# Minibinder side chains against a hypoxanthine phosphoribosyltransferase

The target was hypoxanthine phosphoribosyltransferase from unclassified Klosneuvirinae.

Target sequence: MTEPLFTESDLAMKVSELGKKITEDYKDKQLLCVSILKGSFIFMADLIRGIDNADLTTEFMVVSSYGTGTTSSGNVKIILDLKVDIRGKHVLIVEDIIDTGLTIKHLMAVLGERKPASMEVCSLLLRKSTTAPSPIPKYVGFEITATDFVVGYGLDHDEKLRNLKYIVKKVDI

Starting binder: GEEERKRLLDRLFEAAEMAKAAMYKAHRRGNPAYLIYNGLKEFLANAYNKVERGEIDDLEALRRVVEAIIRILEEALR

Co-folded model of the target and the binder:
């Protein structure tokens, strides 16, 4: 890990940029920001402080799409669910990395049954692939490639290095 | 039918998530096979989208491919 892929300054500038756009888009709306733990927690903390909305509230979820190994359902498993009713709220899901988008697609289907007024996704990173994600996140910070395996700013290597102020590629020697 | 299609979508989702897990596991260990697993992940996600859009003619043939891929991924994740 020698040079940051995204510096502390790069992240701060991008988060400010996203915050301003979200401020404009959610003007006069009750905004519920939902952080998908654990990787998004630092991004979420910085993002919401960049959003000027007096009715902004926060929630957290823990979900799992793999690890059961034996299920044939294909559904996302919610480990820690929302503590509030989202009916009629404008929901912004905050993610650290979106890859194929399948996990977030299934999560949005589950949450959509709860009848929010709207539901959008903000992802700090989007992994570039030959398949466009479905749904496409409304807000994207940076794109990364298939060979960019990253750590820092909430993203971990075996639960470590989440506290780096910048994002670097993992050493893959 | 519709039930067969739904079951295949569920398996494709599971397989794509397994491929992602295998990719990260291989990369963490310095194993270049992570590139193969990334390729499988992208194939499975694309297949998911095509099945969802009704763009696959032979669902049974695809199912057989998906199950073969899952066996490979189960070994990788063991």
């Amino acid at each position: 890990m020698t040079e940051p892929l995204f510096t502390e300054s790069d992240l701060a500038m991008k988060v400010s940029e996203l915050g301003k756009k979200i401020t404009e888009d959610y003007k006069d709306k009750q905004l519920l920001c939902v952080s998908i733990l654990k990787g998004s927690f630092i991004f979420m903390a910085d993002l919401i402080r960049g959003i000027d909305n007096a009715d902004l509230t926060t929630e957290f979820m823990v979900v799992s799409s793999y690890g059961t190994g034996t299920t044939s359902s294909g559904n996302v498993k919610i480990i820690l669910d929302l503590k509030v009713d989202i009916r009629g709220k404008h929901v912004l899901i905050v993610e650290d990395i979106i890859d194929t988008g399948l996990t977030i697609k299934h999560l949005m289907a589950v949450l959509g049954e709860r009848k929010p007024a709207s539901m959008e996704v903000c992802s700090l990173l989007l992994r570039k692939s030959t398949t466009a994600p479905s749904p496409i996140p409304k807000y994207v910070g940076f794109e990364i490639t298939a060979t960019d395996f990253v750590v820092g700013y909430g993203l971990d290597h075996d639960e470590k290095l989440r506290n780096l102020k910048y994002i670097v590629k993992k050493v893959d020697i | 039918g519709e039930e067969e299609r739904k079951r295949l979508l569920d398996r494709l989702f599971e397989a794509a998530e397994m491929a992602k897990a295998a990719m990260y596991k291989a990369h963490r260990r310095g194993n270049p096979a992570y590139l193969i697993y990334n390729g499988l992940k992208e194939f499975l996600a694309n297949a998911y989208n095509k099945v969802e859009r009704g763009e696959i003619d032979d669902l049974e043939a695809l199912r057989r491919v998906v199950e073969a891929i899952i066996r490979i991924l189960e070994e990788a994740l063991r």

All structures and changes in binding were predicted by computer, not measured.

## Around the target's Ser129 and Phe149

Mutant Glu42Asp, scored against the target, showed essentially no change in predicted affinity. On binder helix 2, glutamate had hydrogen bonded to the target's Thr130 and rested against Ser129. The shorter aspartate lost these contacts and sat near the like-charged target Asp99, at no evident cost. The starting design remained the reference, the best design so far.

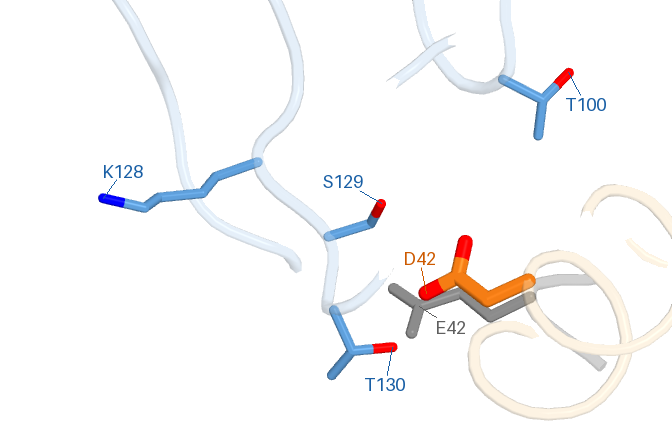
Glu42Asp near the target's Ser129 and Thr130, with the old side chain gray, the new one orange and target residues blue. Here and below, any dashes link polar atoms that lie close in one sampled model; a bond that most other predictions lack is treated as absent in the text.

Swapping in Met23His was predicted to weaken binding. Methionine on helix 1 had lain against the target's Phe149. Histidine kept that contact and hydrogen bonded to the target's Ala146 backbone, but binder Tyr34 lost Phe149 and binder Leu77 lost the target's Tyr66. The polar bond apparently did not repay the lost packing.

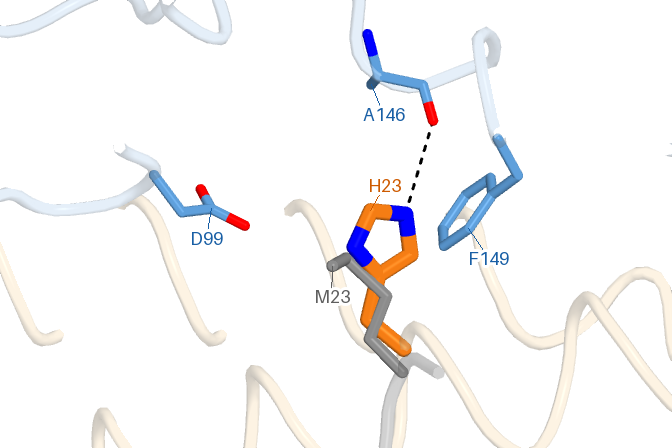
Met23His beside the target's Ala146 and Phe149.

The His27Arg mutant, modelled in complex with the target, also seemed a weaker binder. Arginine retained histidine's contact with the target's Phe149 and reached its Lys170 backbone, while binder Glu42 lost its bond to the target's Thr130 backbone. Immobilizing a long, flexible side chain may have cost more than the new hydrogen bond returned.

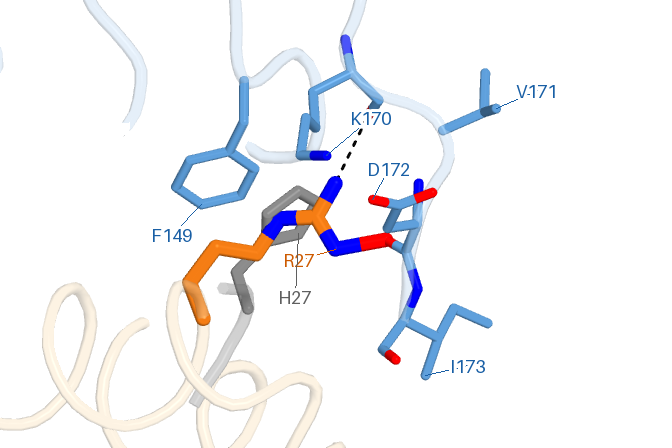
His27Arg with the target's Phe149 and Lys170.

## Facing the target's Thr100 and Thr103

Relative to the reference, Asp10Leu + Glu42Asp + Ala45Leu was predicted to bind better. Binder Ala45 had touched only the target's Thr100, whereas leucine also reached Leu102 and Thr131, plausibly burying more nonpolar surface. Binder Asp42 bonded to the target's Ser129 instead of Thr130. On helix 1, Leu10 only grazed the target loop around Gly74, where aspartate had packed. No single change could be credited, and all three entered the new reference.

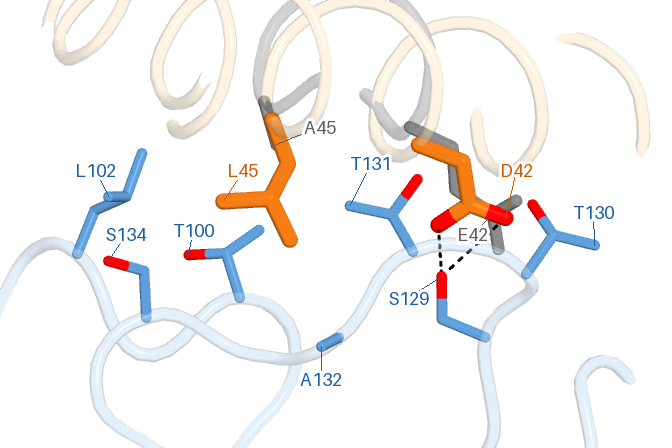
Ala45Leu and Glu42Asp near the target's Thr100, Leu102, Ser129 and Thr131.

Glu17Val + Tyr24Ser + Asn49Gln came out probably far looser than the reference in the prediction. Binder Glu17 had hydrogen bonded to the target's Ser65 and Thr103, binder Tyr24 to its Asp99 and Arg127, and binder Asn49 to its Ser134. Valine cannot form side-chain hydrogen bonds, and serine lacks tyrosine's reach. However, the mutant could not be placed reliably on the target, so its contacts and the cause remained uncertain.

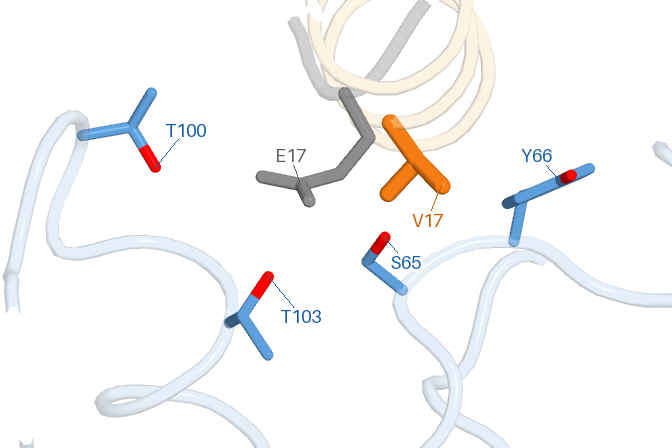
Glu17Val near the target's Ser65 and Thr103.

Mutant Ala16Asp showed a large gain in predicted affinity. Alanine on helix 1 had merely brushed the target's Leu102. Aspartate packed against Leu102 and Thr100 and hydrogen bonded to the latter. Although it approached the target's negative Asp99, binder Lys41 regained an earlier salt bridge to that residue, perhaps offsetting the repulsion. This mutant became the reference.

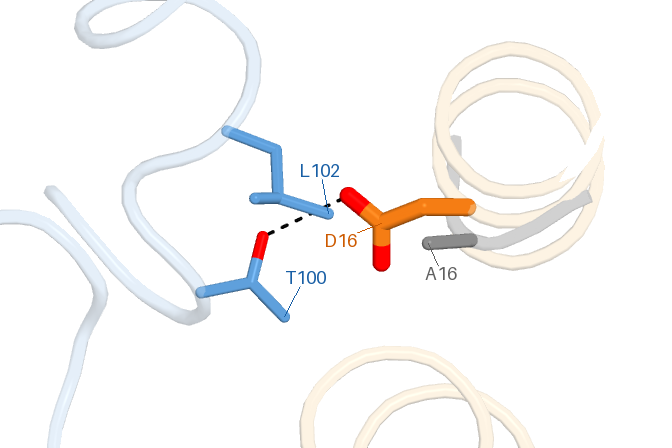
Ala16Asp beside the target's Thr100 and Leu102.

Swapping in Glu17Phe + Asp42Gly + Leu77Ala left a weaker predicted binder. Binder Phe17 traded the bond to the target's Thr103 for packing on Ser65 and Tyr66. Glycine at binder position 42 gave up aspartate's hydrogen bonds to the target's Ser129, Thr130 and Thr131, and Ala77 on helix 3 no longer held the target's Tyr66. Any of these losses could have contributed.

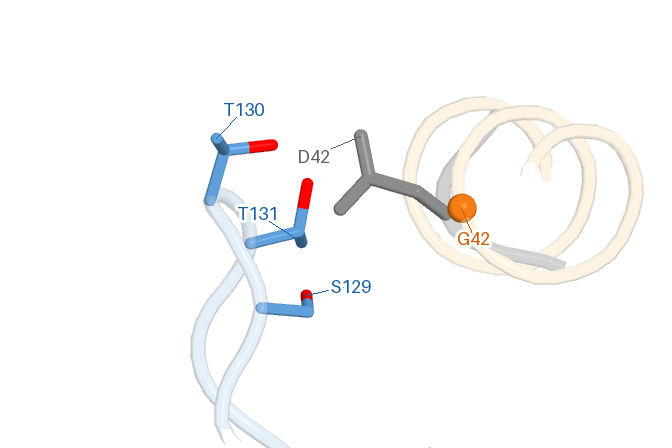
Asp42Gly facing the target's Ser129, Thr130 and Thr131.

The Asp16Ala + Asp42Glu + Leu45Ala mutant, as modelled, seemed a much weaker binder. Binder position 16 lost its bond to the target's Thr100, position 42 its bonds to Ser129 and Thr131, and position 45 its packing on Leu102 and Thr131. Only Leu10 now differed from the start, which suggested that it could not sustain the gains alone.

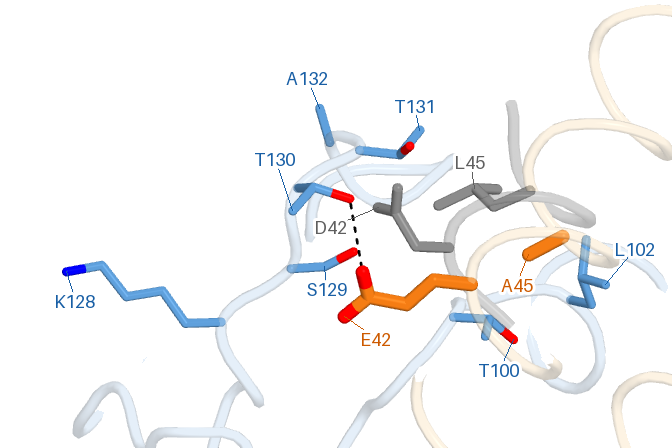
Asp42Glu and Leu45Ala near the target's Thr100, Leu102, Ser129 and Thr131.

## The binder's loop and contact helices

Relative to the reference, Asn31Asp was predicted to bind about the same. Neither residue, in the loop between binder helices 1 and 2, made lasting contact with the target, so the added charge presumably had little to act on. The change was not kept.

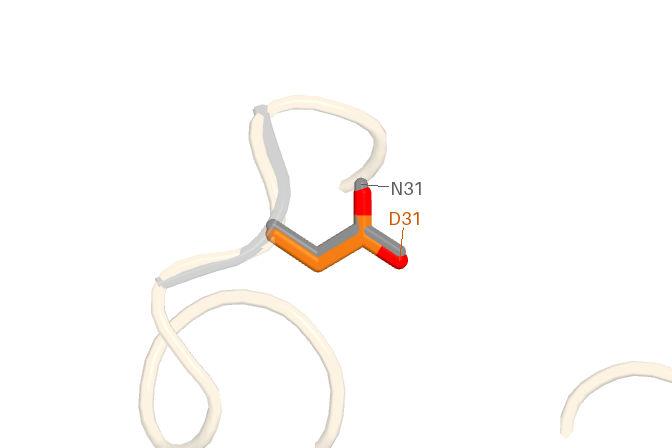
Asn31Asp, with no target residue close enough to be drawn.

Leu45Phe was modelled as probably far looser than the reference. The ring kept leucine's partners and extended to the target's Ala132, Pro133 and Ser134. Yet binder Asp16 and Lys41 stopped packing on the target's Thr100, and binder Asp42 lost its bond to Ser129. Despite touching more of the target, phenylalanine was probably bulky enough to displace its neighbors.

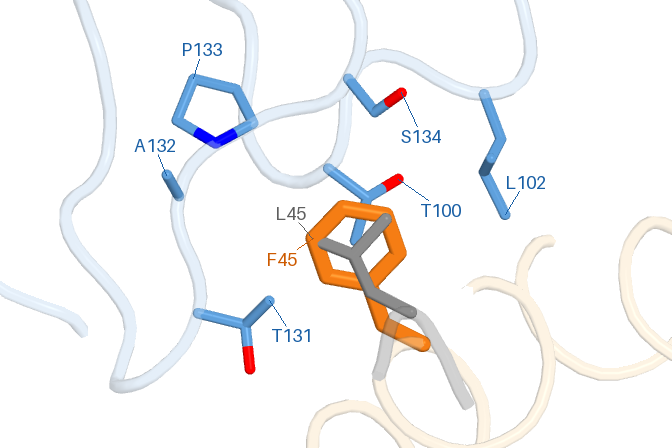
Leu45Phe among the target's Thr100, Leu102 and Thr131 to Ser134.

Mutant Glu17Lys showed a loss in predicted affinity. Glutamate had accepted a hydrogen bond from the target's Thr103, whereas lysine only skimmed that residue and its surroundings. Binder Phe13 also lost the target's Gly74. With Phe17 having lost the same bond, the result suggested that this position favored a hydrogen bond acceptor.

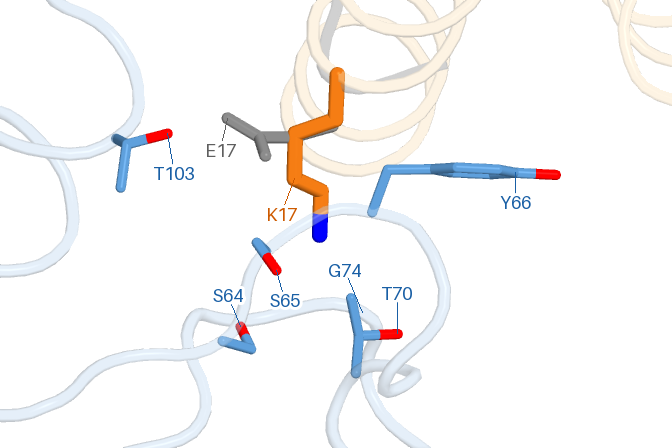
Glu17Lys near the target's Tyr66, Gly74 and Thr103.

Swapping in Asn38Phe gave a stronger predicted binder. Asparagine on helix 2 had hardly reached the target's Arg127 and Ala146. Phenylalanine packed against both and against Ser129, while binder Tyr34 gained the target's Thr147. Here the ring probably filled vacant space, and aromatic faces often sit well against arginine. This mutant became the reference.

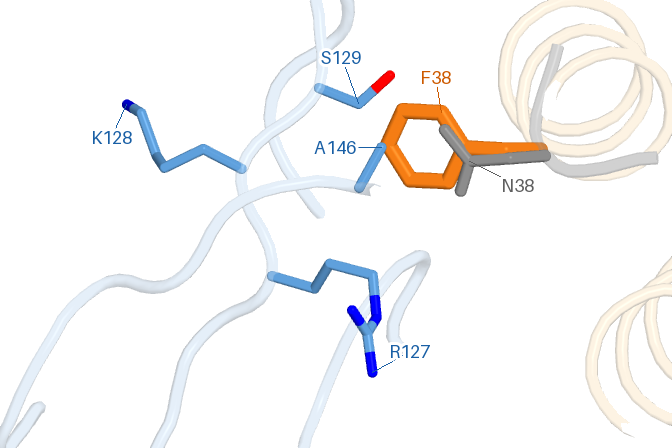
Asn38Phe with the target's Arg127, Ser129 and Ala146.

## From the target's Asn75 loop to Phe149

The Leu10Asp + Asp16Ala + Ala61Lys mutant, modelled with the target, seemed far weaker as a binder. Leu10 had packed on the target's Asn75, which aspartate only grazed, and position 61 on helix 3 had no steady contact either way. Ala16 gave up the bond to the target's Thr100, and binder Lys41 lost its salt bridge. Given its earlier effect alone, position 16 was the likeliest cause, though it was not isolated here.

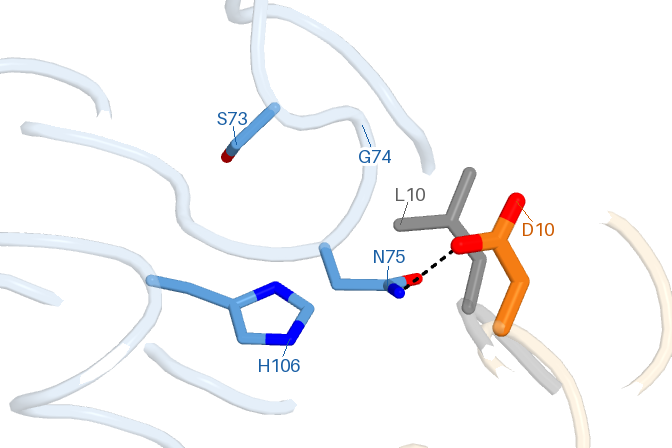
Leu10Asp near the target's Ser73, Gly74 and Asn75.

Relative to the reference, Ala21Leu was predicted to bind about equally well. Both side chains on helix 1 rested against the target's Tyr66, and the extra bulk found no new partner. Alanine was retained.

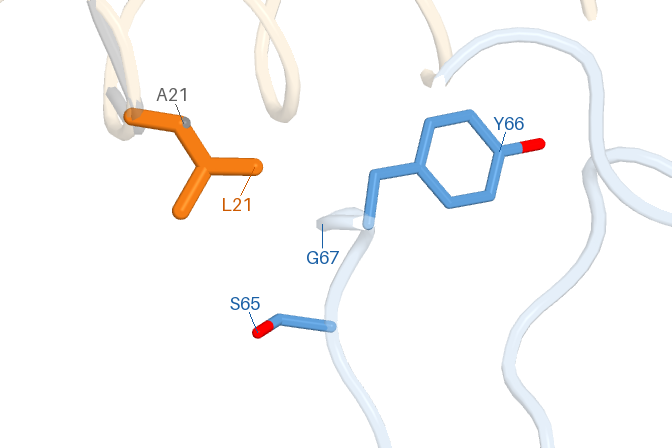
Ala21Leu beside the target's Tyr66.

Phe13Leu + Arg28Lys + Asp42Tyr came out probably much looser in the prediction. Binder Leu13 kept phenylalanine's contacts with the target's Val76, Leu102, Thr103 and His106 but lost Gly74 and Asn75. Binder Lys28 preserved the salt bridge to the target's Asp158. Binder Tyr42 exchanged aspartate's bonds along the target's Ser129 to Thr131 for backbone bonds at Asp99 and Thr100. Positions 13 and 42 were the likelier causes, but could not be separated.

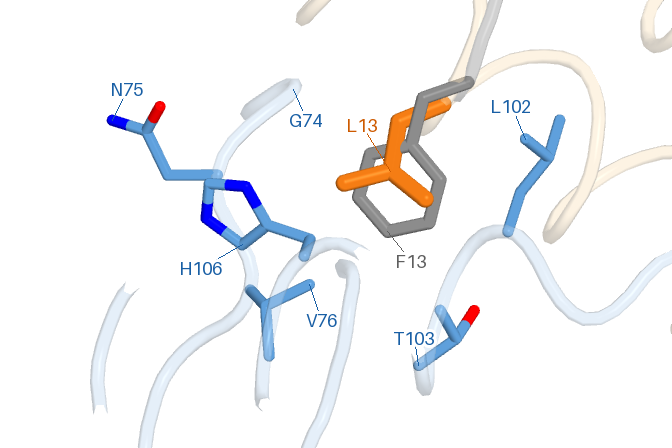
Phe13Leu among the target's Gly74, Asn75, Val76, Leu102, Thr103 and His106.

Mutant Tyr34Ala showed a loss in predicted affinity. Tyrosine on helix 2 had covered the target's Thr147 and Phe149, while alanine held neither, so the lost aromatic packing was the likely reason. The reference stood.

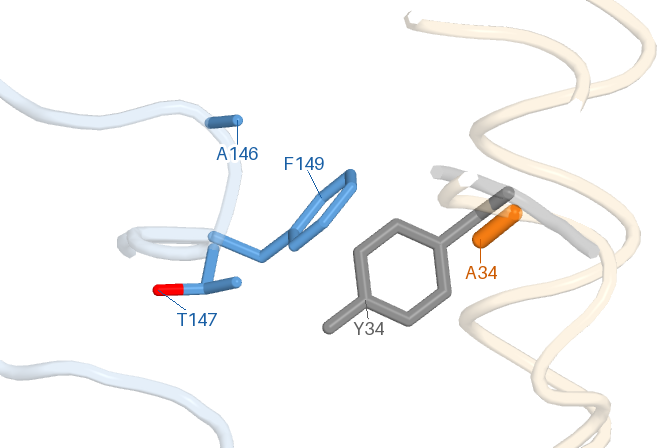
Tyr34Ala facing the target's Thr147 and Phe149.

## The whole interface

The best design carried Asp10Leu + Ala16Asp + Asn38Phe + Glu42Asp + Ala45Leu. It was predicted to bind far better than the start, with a confidently modelled interface.

Final binder: GEEERKRLLLRLFEADEMAKAAMYKAHRRGNPAYLIYFGLKDFLLNAYNKVERGEIDDLEALRRVVEAIIRILEEALR

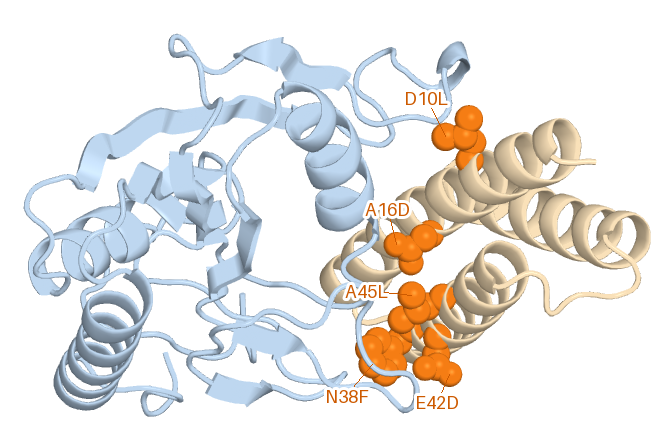
The final complex, with the target pale blue, the binder pale orange and side chains that differ from the start as orange spheres.

The predictions favored a binder that surrounded the target's Thr100 and Leu102 with a short hydrogen bond acceptor, Asp16, and a medium hydrophobic residue, Leu45, while binder Lys41 paired with the target's Asp99. They also favored binder Glu17 bonding to the target's Thr103, Phe38 against its Arg127, and Tyr34, Met23 and His27 around its Phe149.

Support for binder Leu10, Phe13, Tyr24 and Asp42 came only from combined changes, and Asp42 bonded well to the target's Ser129 to Thr131 loop only in designs with a side chain larger than alanine at 45. Binder positions 21 and 31 tolerated the changes tried.

The predictions argued against phenylalanine at binder position 45, lysine at 17, histidine at 23, arginine at 27, and alanine at 16 or 34. Added bulk was favored where it seemed to fill a gap while leaving neighboring contacts largely intact.